Side-chain preferences of a minibinder against a bacterial ASCH domain-containing protein

A tryptophan on a target helix, with a second tryptophan and a histidine about a turn away on either side, gives this site its aromatic character. The target is a bacterial ASCH domain-containing protein, and its partner is a 67-residue minibinder. All structures and changes in binding described here are predicted by computation, and none is measured.

Target sequence: MNSRIGVIMGLDINNLPQKALSIRQPWAWLIVNGFKDVENRTWKTKYRGPVLVHASKKIDKHAYEWVEWKFGGSIKIPAPEQLDCGGIVGLTTIVDCIEEFSDSRWHALGACGFILKESKPLPFMPCNGRLGFFSIKYNSK

Starting binder: MKFKYSKKAKKKYLEVLKEAKAEGATSVSDTPRVAVRNGVYFGEQDNADEIYAMSIDEAIAELEKEI

A model of the two together, with the target as the first chain:
Amino acid sequence: MNSRIGVIMGLDINNLPQKALSIRQPWAWLIVNGFKDVENRTWKTKYRGPVLVHASKKIDKHAYEWVEWKFGGSIKIPAPEQLDCGGIVGLTTIVDCIEEFSDSRWHALGACGFILKESKPLPFMPCNGRLGFFSIKYNSK
Amino acid sequence: MKFKYSKKAKKKYLEVLKEAKAEGATSVSDTPRVAVRNGVYFGEQDNADEIYAMSIDEAIAELEKEI
């Protein structure tokens, strides 16, 4: 029995999912770096499992003011020009979908909140995104 | 329907926009401080760009129509 495994890596990078979800920056950065545990959508999903985080080409500049005020400056988000956009930036796992609200400070009132765990960054892979879930093969080369 | 939220959430957003207007906001994009105080945020929704492009009067009128 191998009891030395003290950290669960989630998925083997060689067996990453092909399912992806496009998310605007800085929200994608907040997810893959473990700050943001809810992705807010206007649609619900029954999908549970791993998903690649695709950073869309658009920056949500309103997010910077909202996060600053909501968390009192405790989260240092990179400037927009320092963020990777238009490609895969990490992965996460959808473990639940909760409508309306939850106890998370990241769950927007009235949204379908995808509850996320085991988020981590990956080397940037440029690619186009699509609405909803889409298929892409991650290749860090 | 432009605001893809529950009736309860739309009523809360309407309160936020009216408070922001009273504080001098003229657009939805000028509401972040009031929104944070009231625990709401539009920006991650699939249609956020359309909502942020509205004047505050247009957004209030549309919410009142949808409620």

At the start, the binder's second helix lies against target H62, W66, W69 and K70. The loop that follows reaches target W27, N40 and W66, while the first helix rests on target L109. In the third helix, binder D49 forms salt bridges with target R24 and K58. Each mutant carries one mutation in the working design, meaning the best binder so far.

(1) E44->K, in the loop after the second helix, is predicted to weaken binding. The glutamate touches target W27, hydrogen-bonds to N40 and pairs with target K36, although it also lies near the acidic E39. Lysine might suit E39, but it could repel K36, and the mutant cannot be placed reliably on the target.

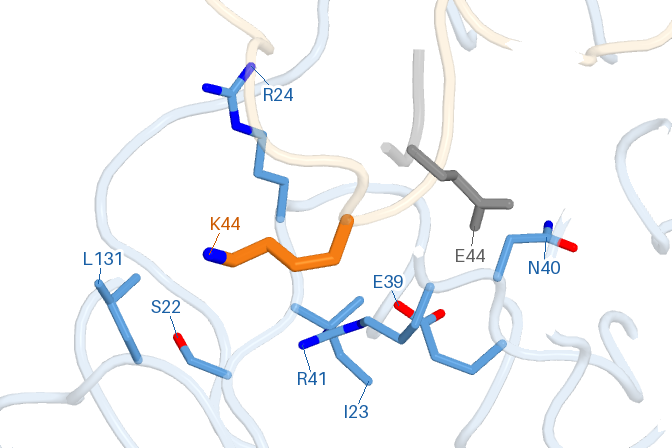
E44->K near target R24, E39 and N40, with the old side chain in gray, the new one in orange and target residues in blue. In every panel, a dashed line is a polar contact in that particular model; the text goes by what most predictions agree on, which may be fewer bonds.

(2) E44->Y also lowers predicted affinity. Tyrosine removes the charge that pairs with target K36 and asks the space beside W27 and N40 to hold a ring. Bulk may be the difficulty, but there is no dependable model of the complex to confirm it.

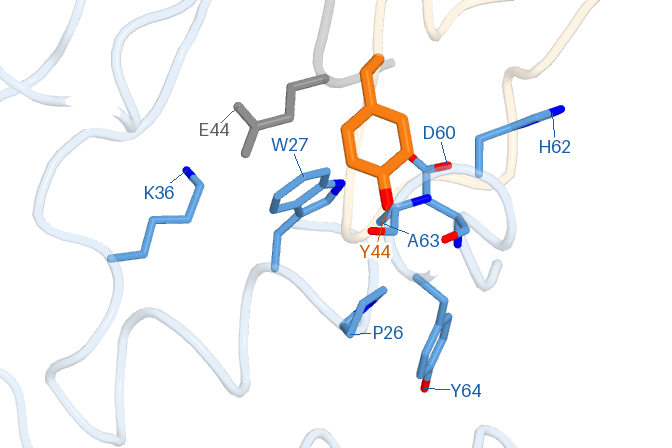
E44->Y laid onto the earlier design's pose, with target W27, K36 and D60.

(3) Y13->A, in the first helix, is predicted to bind worse. The tyrosine hydrogen-bonds to the backbone of target L109, which alanine's methyl group cannot do. The mutant's position is uncertain, suggesting that this bond helps to locate the helix.

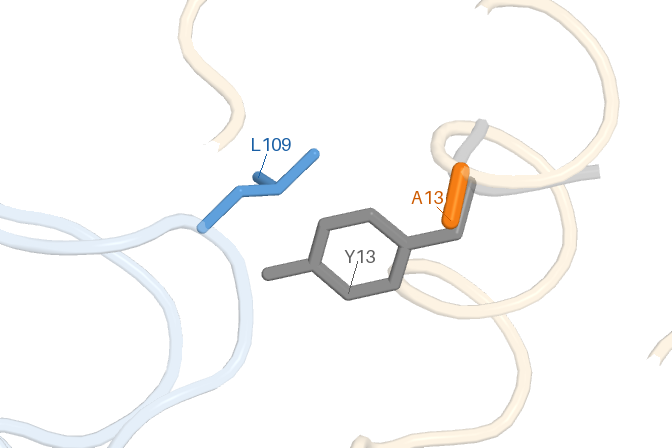
Y13->A beside target L109.

(4) R33->K, in the second helix, is predicted to bind more tightly and becomes the working design. Both side chains lie against target W69, offering its indole ring a flexible chain with a positive tip. The contacts do not explain the preference for lysine.

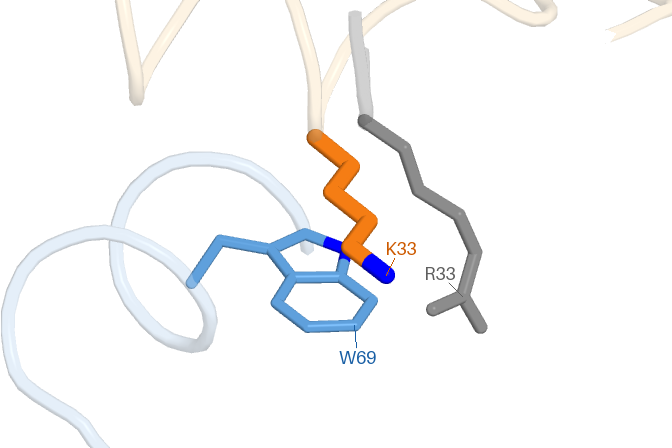
R33->K beside target W69.

(5) K33->Y is predicted to bind far more weakly. Lysine rests on target W69, whereas the tyrosine mutant has no convincing bound arrangement. Aromatic rings can stack, but a rigid ring here may be unable to follow the path of the slender lysine.

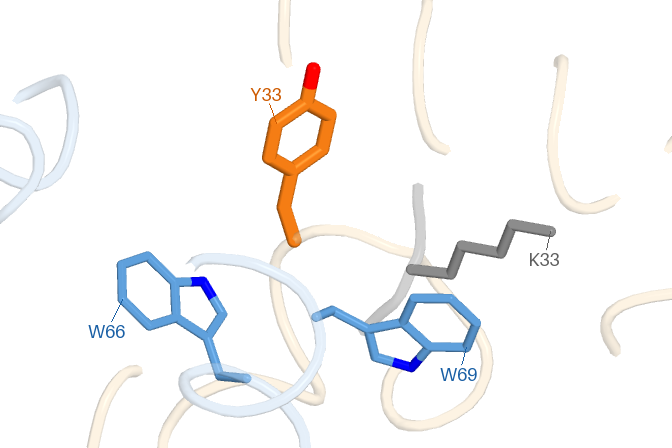
K33->Y superimposed on the earlier design's pose, with target W66 and W69.

(6) V36->D, a turn further along the second helix, underperforms in silico. Valine nestles among target W66, W69 and K70. Aspartate exchanges that packing for a hydrogen bond from its backbone to K70, and the backbone of binder V40 loses its bond to target W66. A carboxylate is probably costly to bury against the tryptophans.

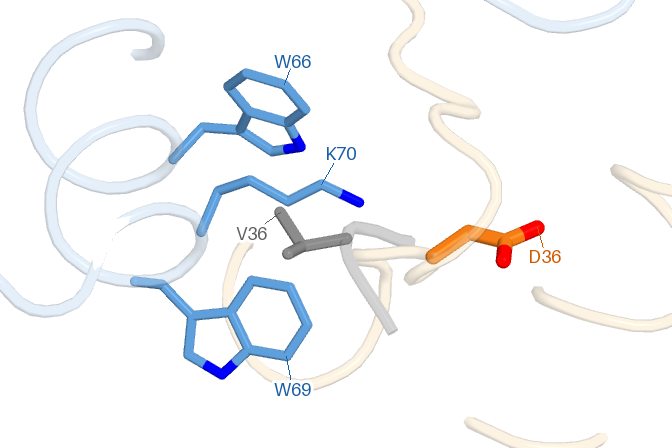
V36->D among target W66, W69 and K70.

(7) With Y41->F, in the loop after the second helix, predicted affinity is much lower. Tyrosine contacts target W27 and W66 and hydrogen-bonds to D60. Phenylalanine keeps W66 and meets A108 but loses W27 and D60, while the bond from binder V40 to target W66 also disappears. Since only a hydroxyl is removed, that group appears to position both the ring and the neighbouring backbone.

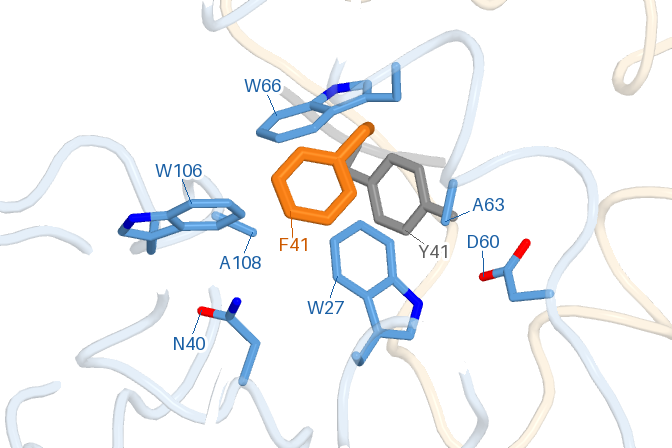
Y41->F with target W27, D60, W66 and A108.

(8) V36->Y is predicted to bind far worse. The ring retains target W66 and W69 but touches E65 in place of K70. Binder P32 loses its own contact with E65, which it has in the working design, while binder Y41 gains packing with target H62 and a bond to the A63 backbone. Despite these additions, the larger residue seems to disturb a fit that suits compact valine.

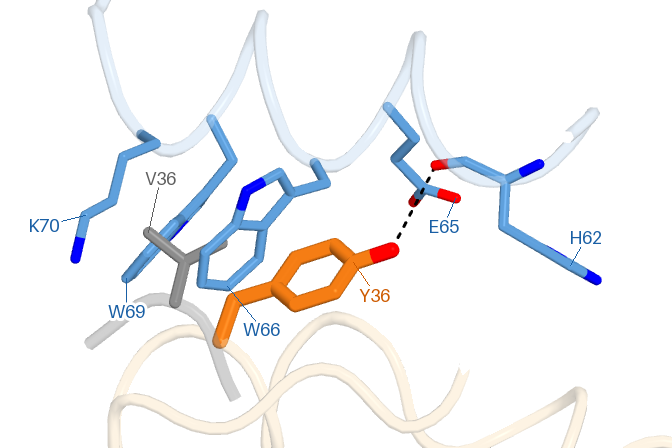
V36->Y with target E65, W66, W69 and K70.

(9) Y5->E, in the loop before the first helix, is predicted to weaken binding greatly. Tyrosine covers target G110, where the absence of a side chain lets a ring approach the backbone. Glutamate is presumably a poor substitute for that flat surface, although its contacts cannot be assigned with confidence.

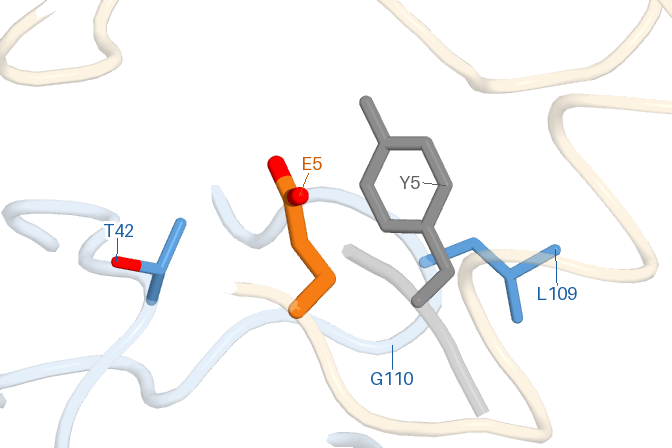
Y5->E near target T42, L109 and G110.

(10) P32->R, in the second helix, is predicted to bind more weakly. Proline simply touches target E65, whereas arginine forms a salt bridge with it and both contacts and hydrogen-bonds to H62. These apparently favourable contacts do not explain the result; they may fail to repay the cost of desolvating and ordering arginine.

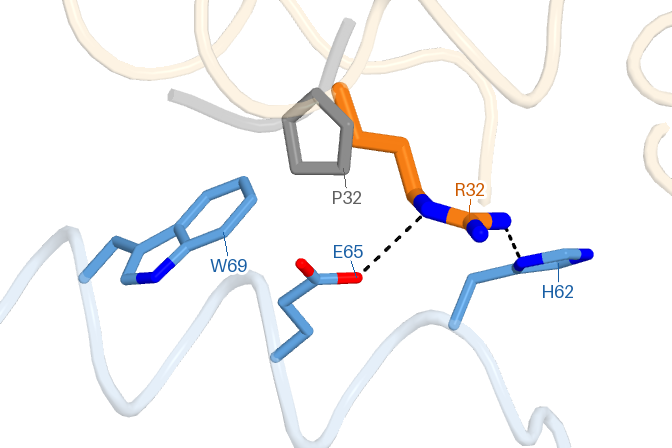
P32->R with target H62, E65 and W69.

(11) S6->R, just before the first helix, underperforms the working design in silico. Serine's hydrogen bond to target E100 gives way to a salt bridge with the adjacent E99. A short hydrogen bond may hold this loop better than a charge pair at the end of a mobile chain.

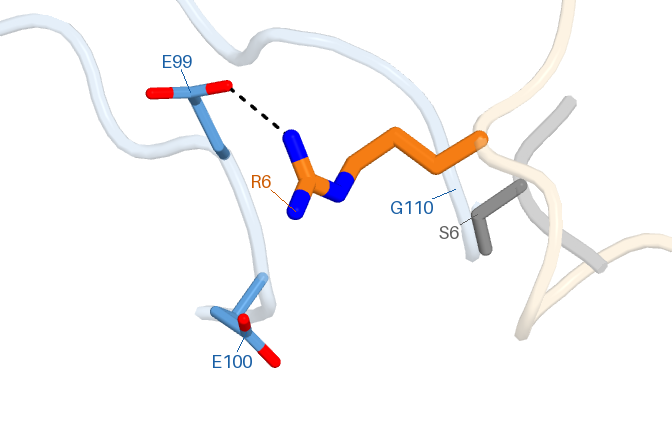
S6->R near target E99 and E100.

(12) P32->M is predicted to strengthen binding and is carried forward alongside K33. Where proline touches target E65, methionine spreads across H62, E65 and W66, and binder Y41 gains a hydrogen bond to the target A63 backbone. Arginine also replaces proline with a long chain, so the benefit more likely comes from methionine's nonpolar fit than from length or the removal of proline alone.

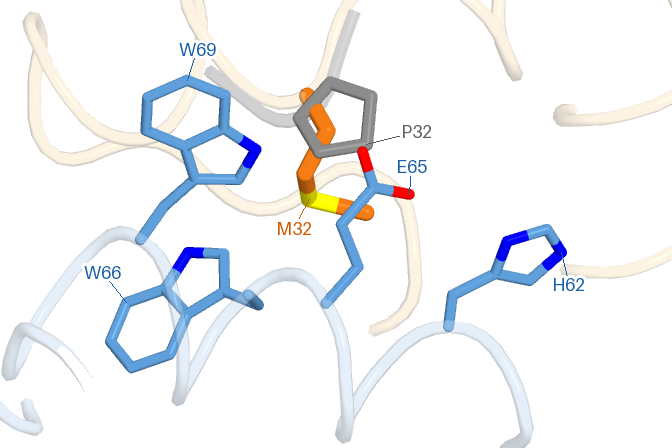
P32->M with target H62, E65, W66 and W69.

(13) K33->Y, now tested next to M32, again gives far lower predicted affinity. Lysine still lies on target W69 in the working design, and the mutant again lacks a reliable placement. The neighbouring methionine evidently does not make the ring acceptable.

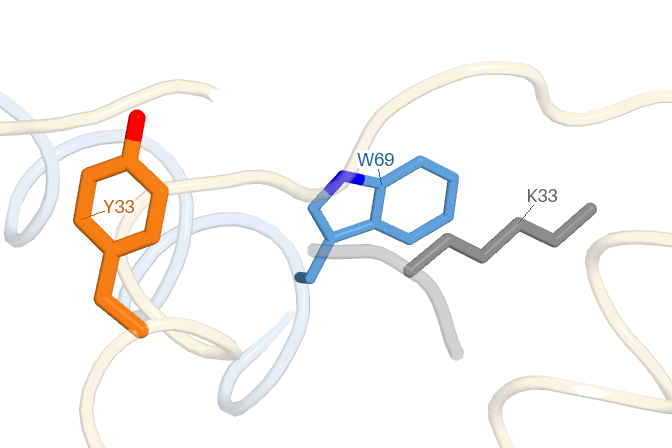
K33->Y overlaid on the earlier design's pose, beside target W69.

(14) K33->F is likewise predicted to bind much worse. With lysine's contact to target W69 exchanged for a phenyl ring, no trustworthy complex emerges. Phenylalanine lacks tyrosine's hydroxyl, so their shared result points to ring shape, loss of positive charge, or both.

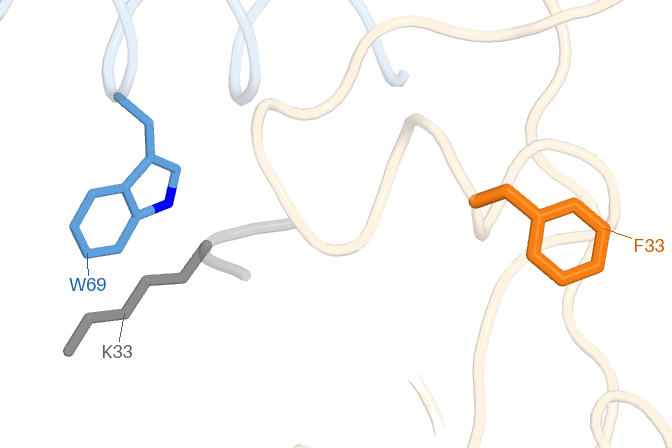
K33->F laid onto the earlier design's pose, beside target W69.

(15) V40->G, in the loop after the second helix, underperforms by a wide margin in silico. Valine leans on target L109 while its backbone hydrogen-bonds to W66. Glycine could in principle keep that bond, but it removes the packing and probably loosens the loop bearing binder Y41. How this mutant sits remains unresolved.

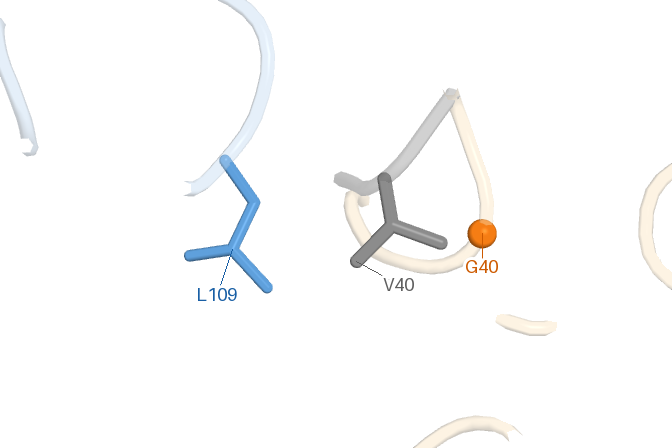
V40->G beside target L109.

(16) E44->V is predicted to bind better and joins the working design. By this stage the glutamate only rests against target N40, without its original salt bridge or hydrogen bond. Valine keeps that contact and adds target R41. A small branched side chain plausibly fills the space without the burden of an unpaired charge.

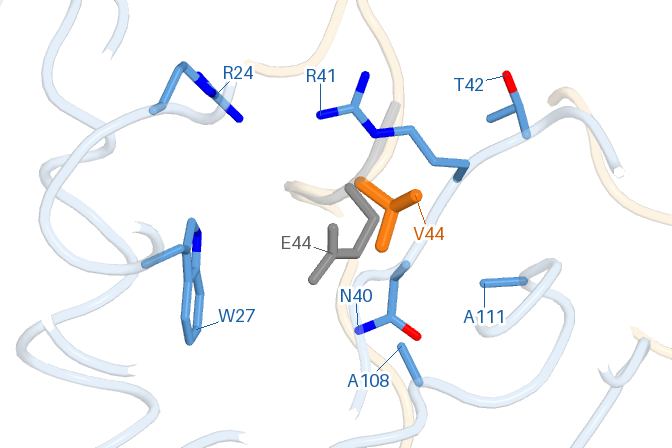
E44->V with target W27, N40 and R41.

(17) V44->Q lowers predicted affinity. Glutamine leaves target N40 and R41 for A108 and A111, hydrogen-bonding to the L109 backbone. Meanwhile, binder Y5 loses target G110, and binder Y41 loses its bond to target A63. Together with the lysine and tyrosine mutants, this suggests that longer or bulkier residues fit less well than valine, which stays.

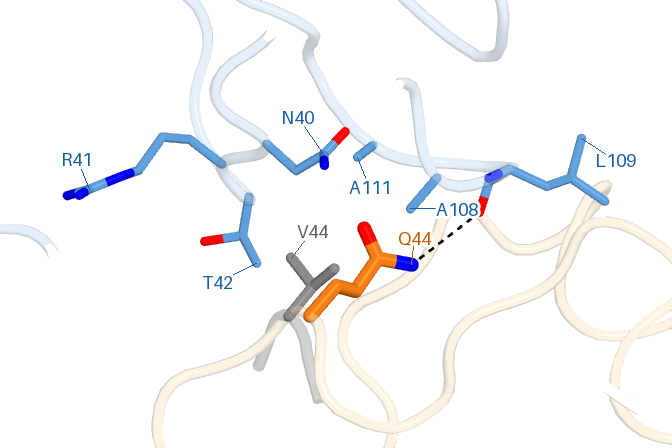
V44->Q with target N40, R41, A108, L109 and A111.

(18) S6->R, repeated with M32 and V44 present, is again predicted to bind more weakly. Arginine now lies against target E99 and forms salt bridges with both E99 and E100, replacing serine's hydrogen bond, but binder Y13 loses packing against target L109. Accommodating the long side chain may unsettle the first helix.

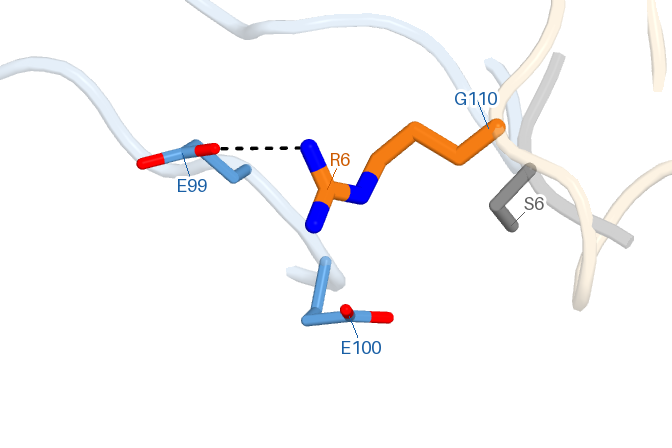
S6->R with target E99, E100 and G110.

(19) With Y52->F, in the third helix, predicted affinity is higher, and the mutation is kept. Either ring rests on target H62, so the hydroxyl seems dispensable. Binder D49 regains its salt bridge with target R24, while binder Y13 loses packing on target L109 and binder Y41 loses its bond to target A63. This mixed exchange does not clearly account for the gain.

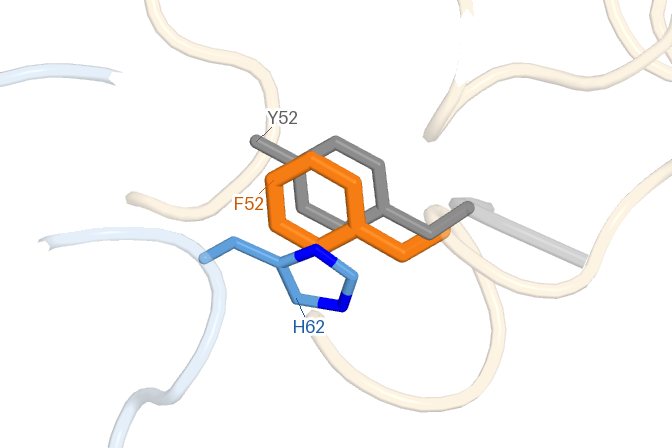
Y52->F beside target H62.

The best design overall combines P32->M, R33->K, E44->V and Y52->F, and it is predicted to bind far more tightly than the starting binder, with a confidently modelled interface.

Final binder: MKFKYSKKAKKKYLEVLKEAKAEGATSVSDTMKVAVRNGVYFGVQDNADEIFAMSIDEAIAELEKEI

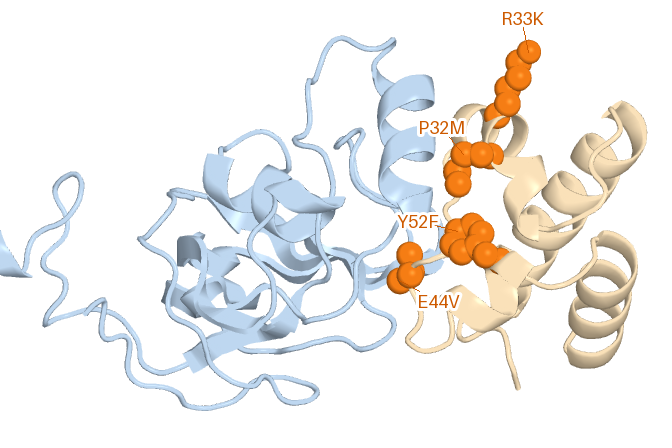
The whole final complex, with the target in pale blue, the binder in pale orange and side chains that differ from the start as orange spheres.

Against the target's aromatic helix, the predictions favor side chains matched closely to the available space. Binder position 32 is best served by a flexible, nonpolar methionine, which in the final model spans target H62, E65, W66 and W69. Position 33 prefers lysine against target W69, position 36 a compact valine against the tryptophans, and position 52 a phenylalanine on target H62.

In the binder's central loop, the predictions favor tyrosine at 41, with its hydroxyl available to target D60, and valines at 40 and 44, the former against target L109 and the latter against target N40 and R41. Near the amino terminus, they favor Y5 over target G110, a small hydrogen-bonding S6 beside target E100, and Y13 reaching the target L109 backbone. Binder D49 pairs with target R24 and K58, although no mutant tests its contribution.

The changes to avoid, on these predictions, are rings at binder position 33, negative charge or bulk at 36, arginine at 6 or 32, long or bulky replacements at 44, glutamate at 5, and trimming the side chains at 13, 40 or 41. Added salt bridges do not by themselves raise predicted affinity; this target appears to prefer close nonpolar packing around well-placed hydrogen bonds.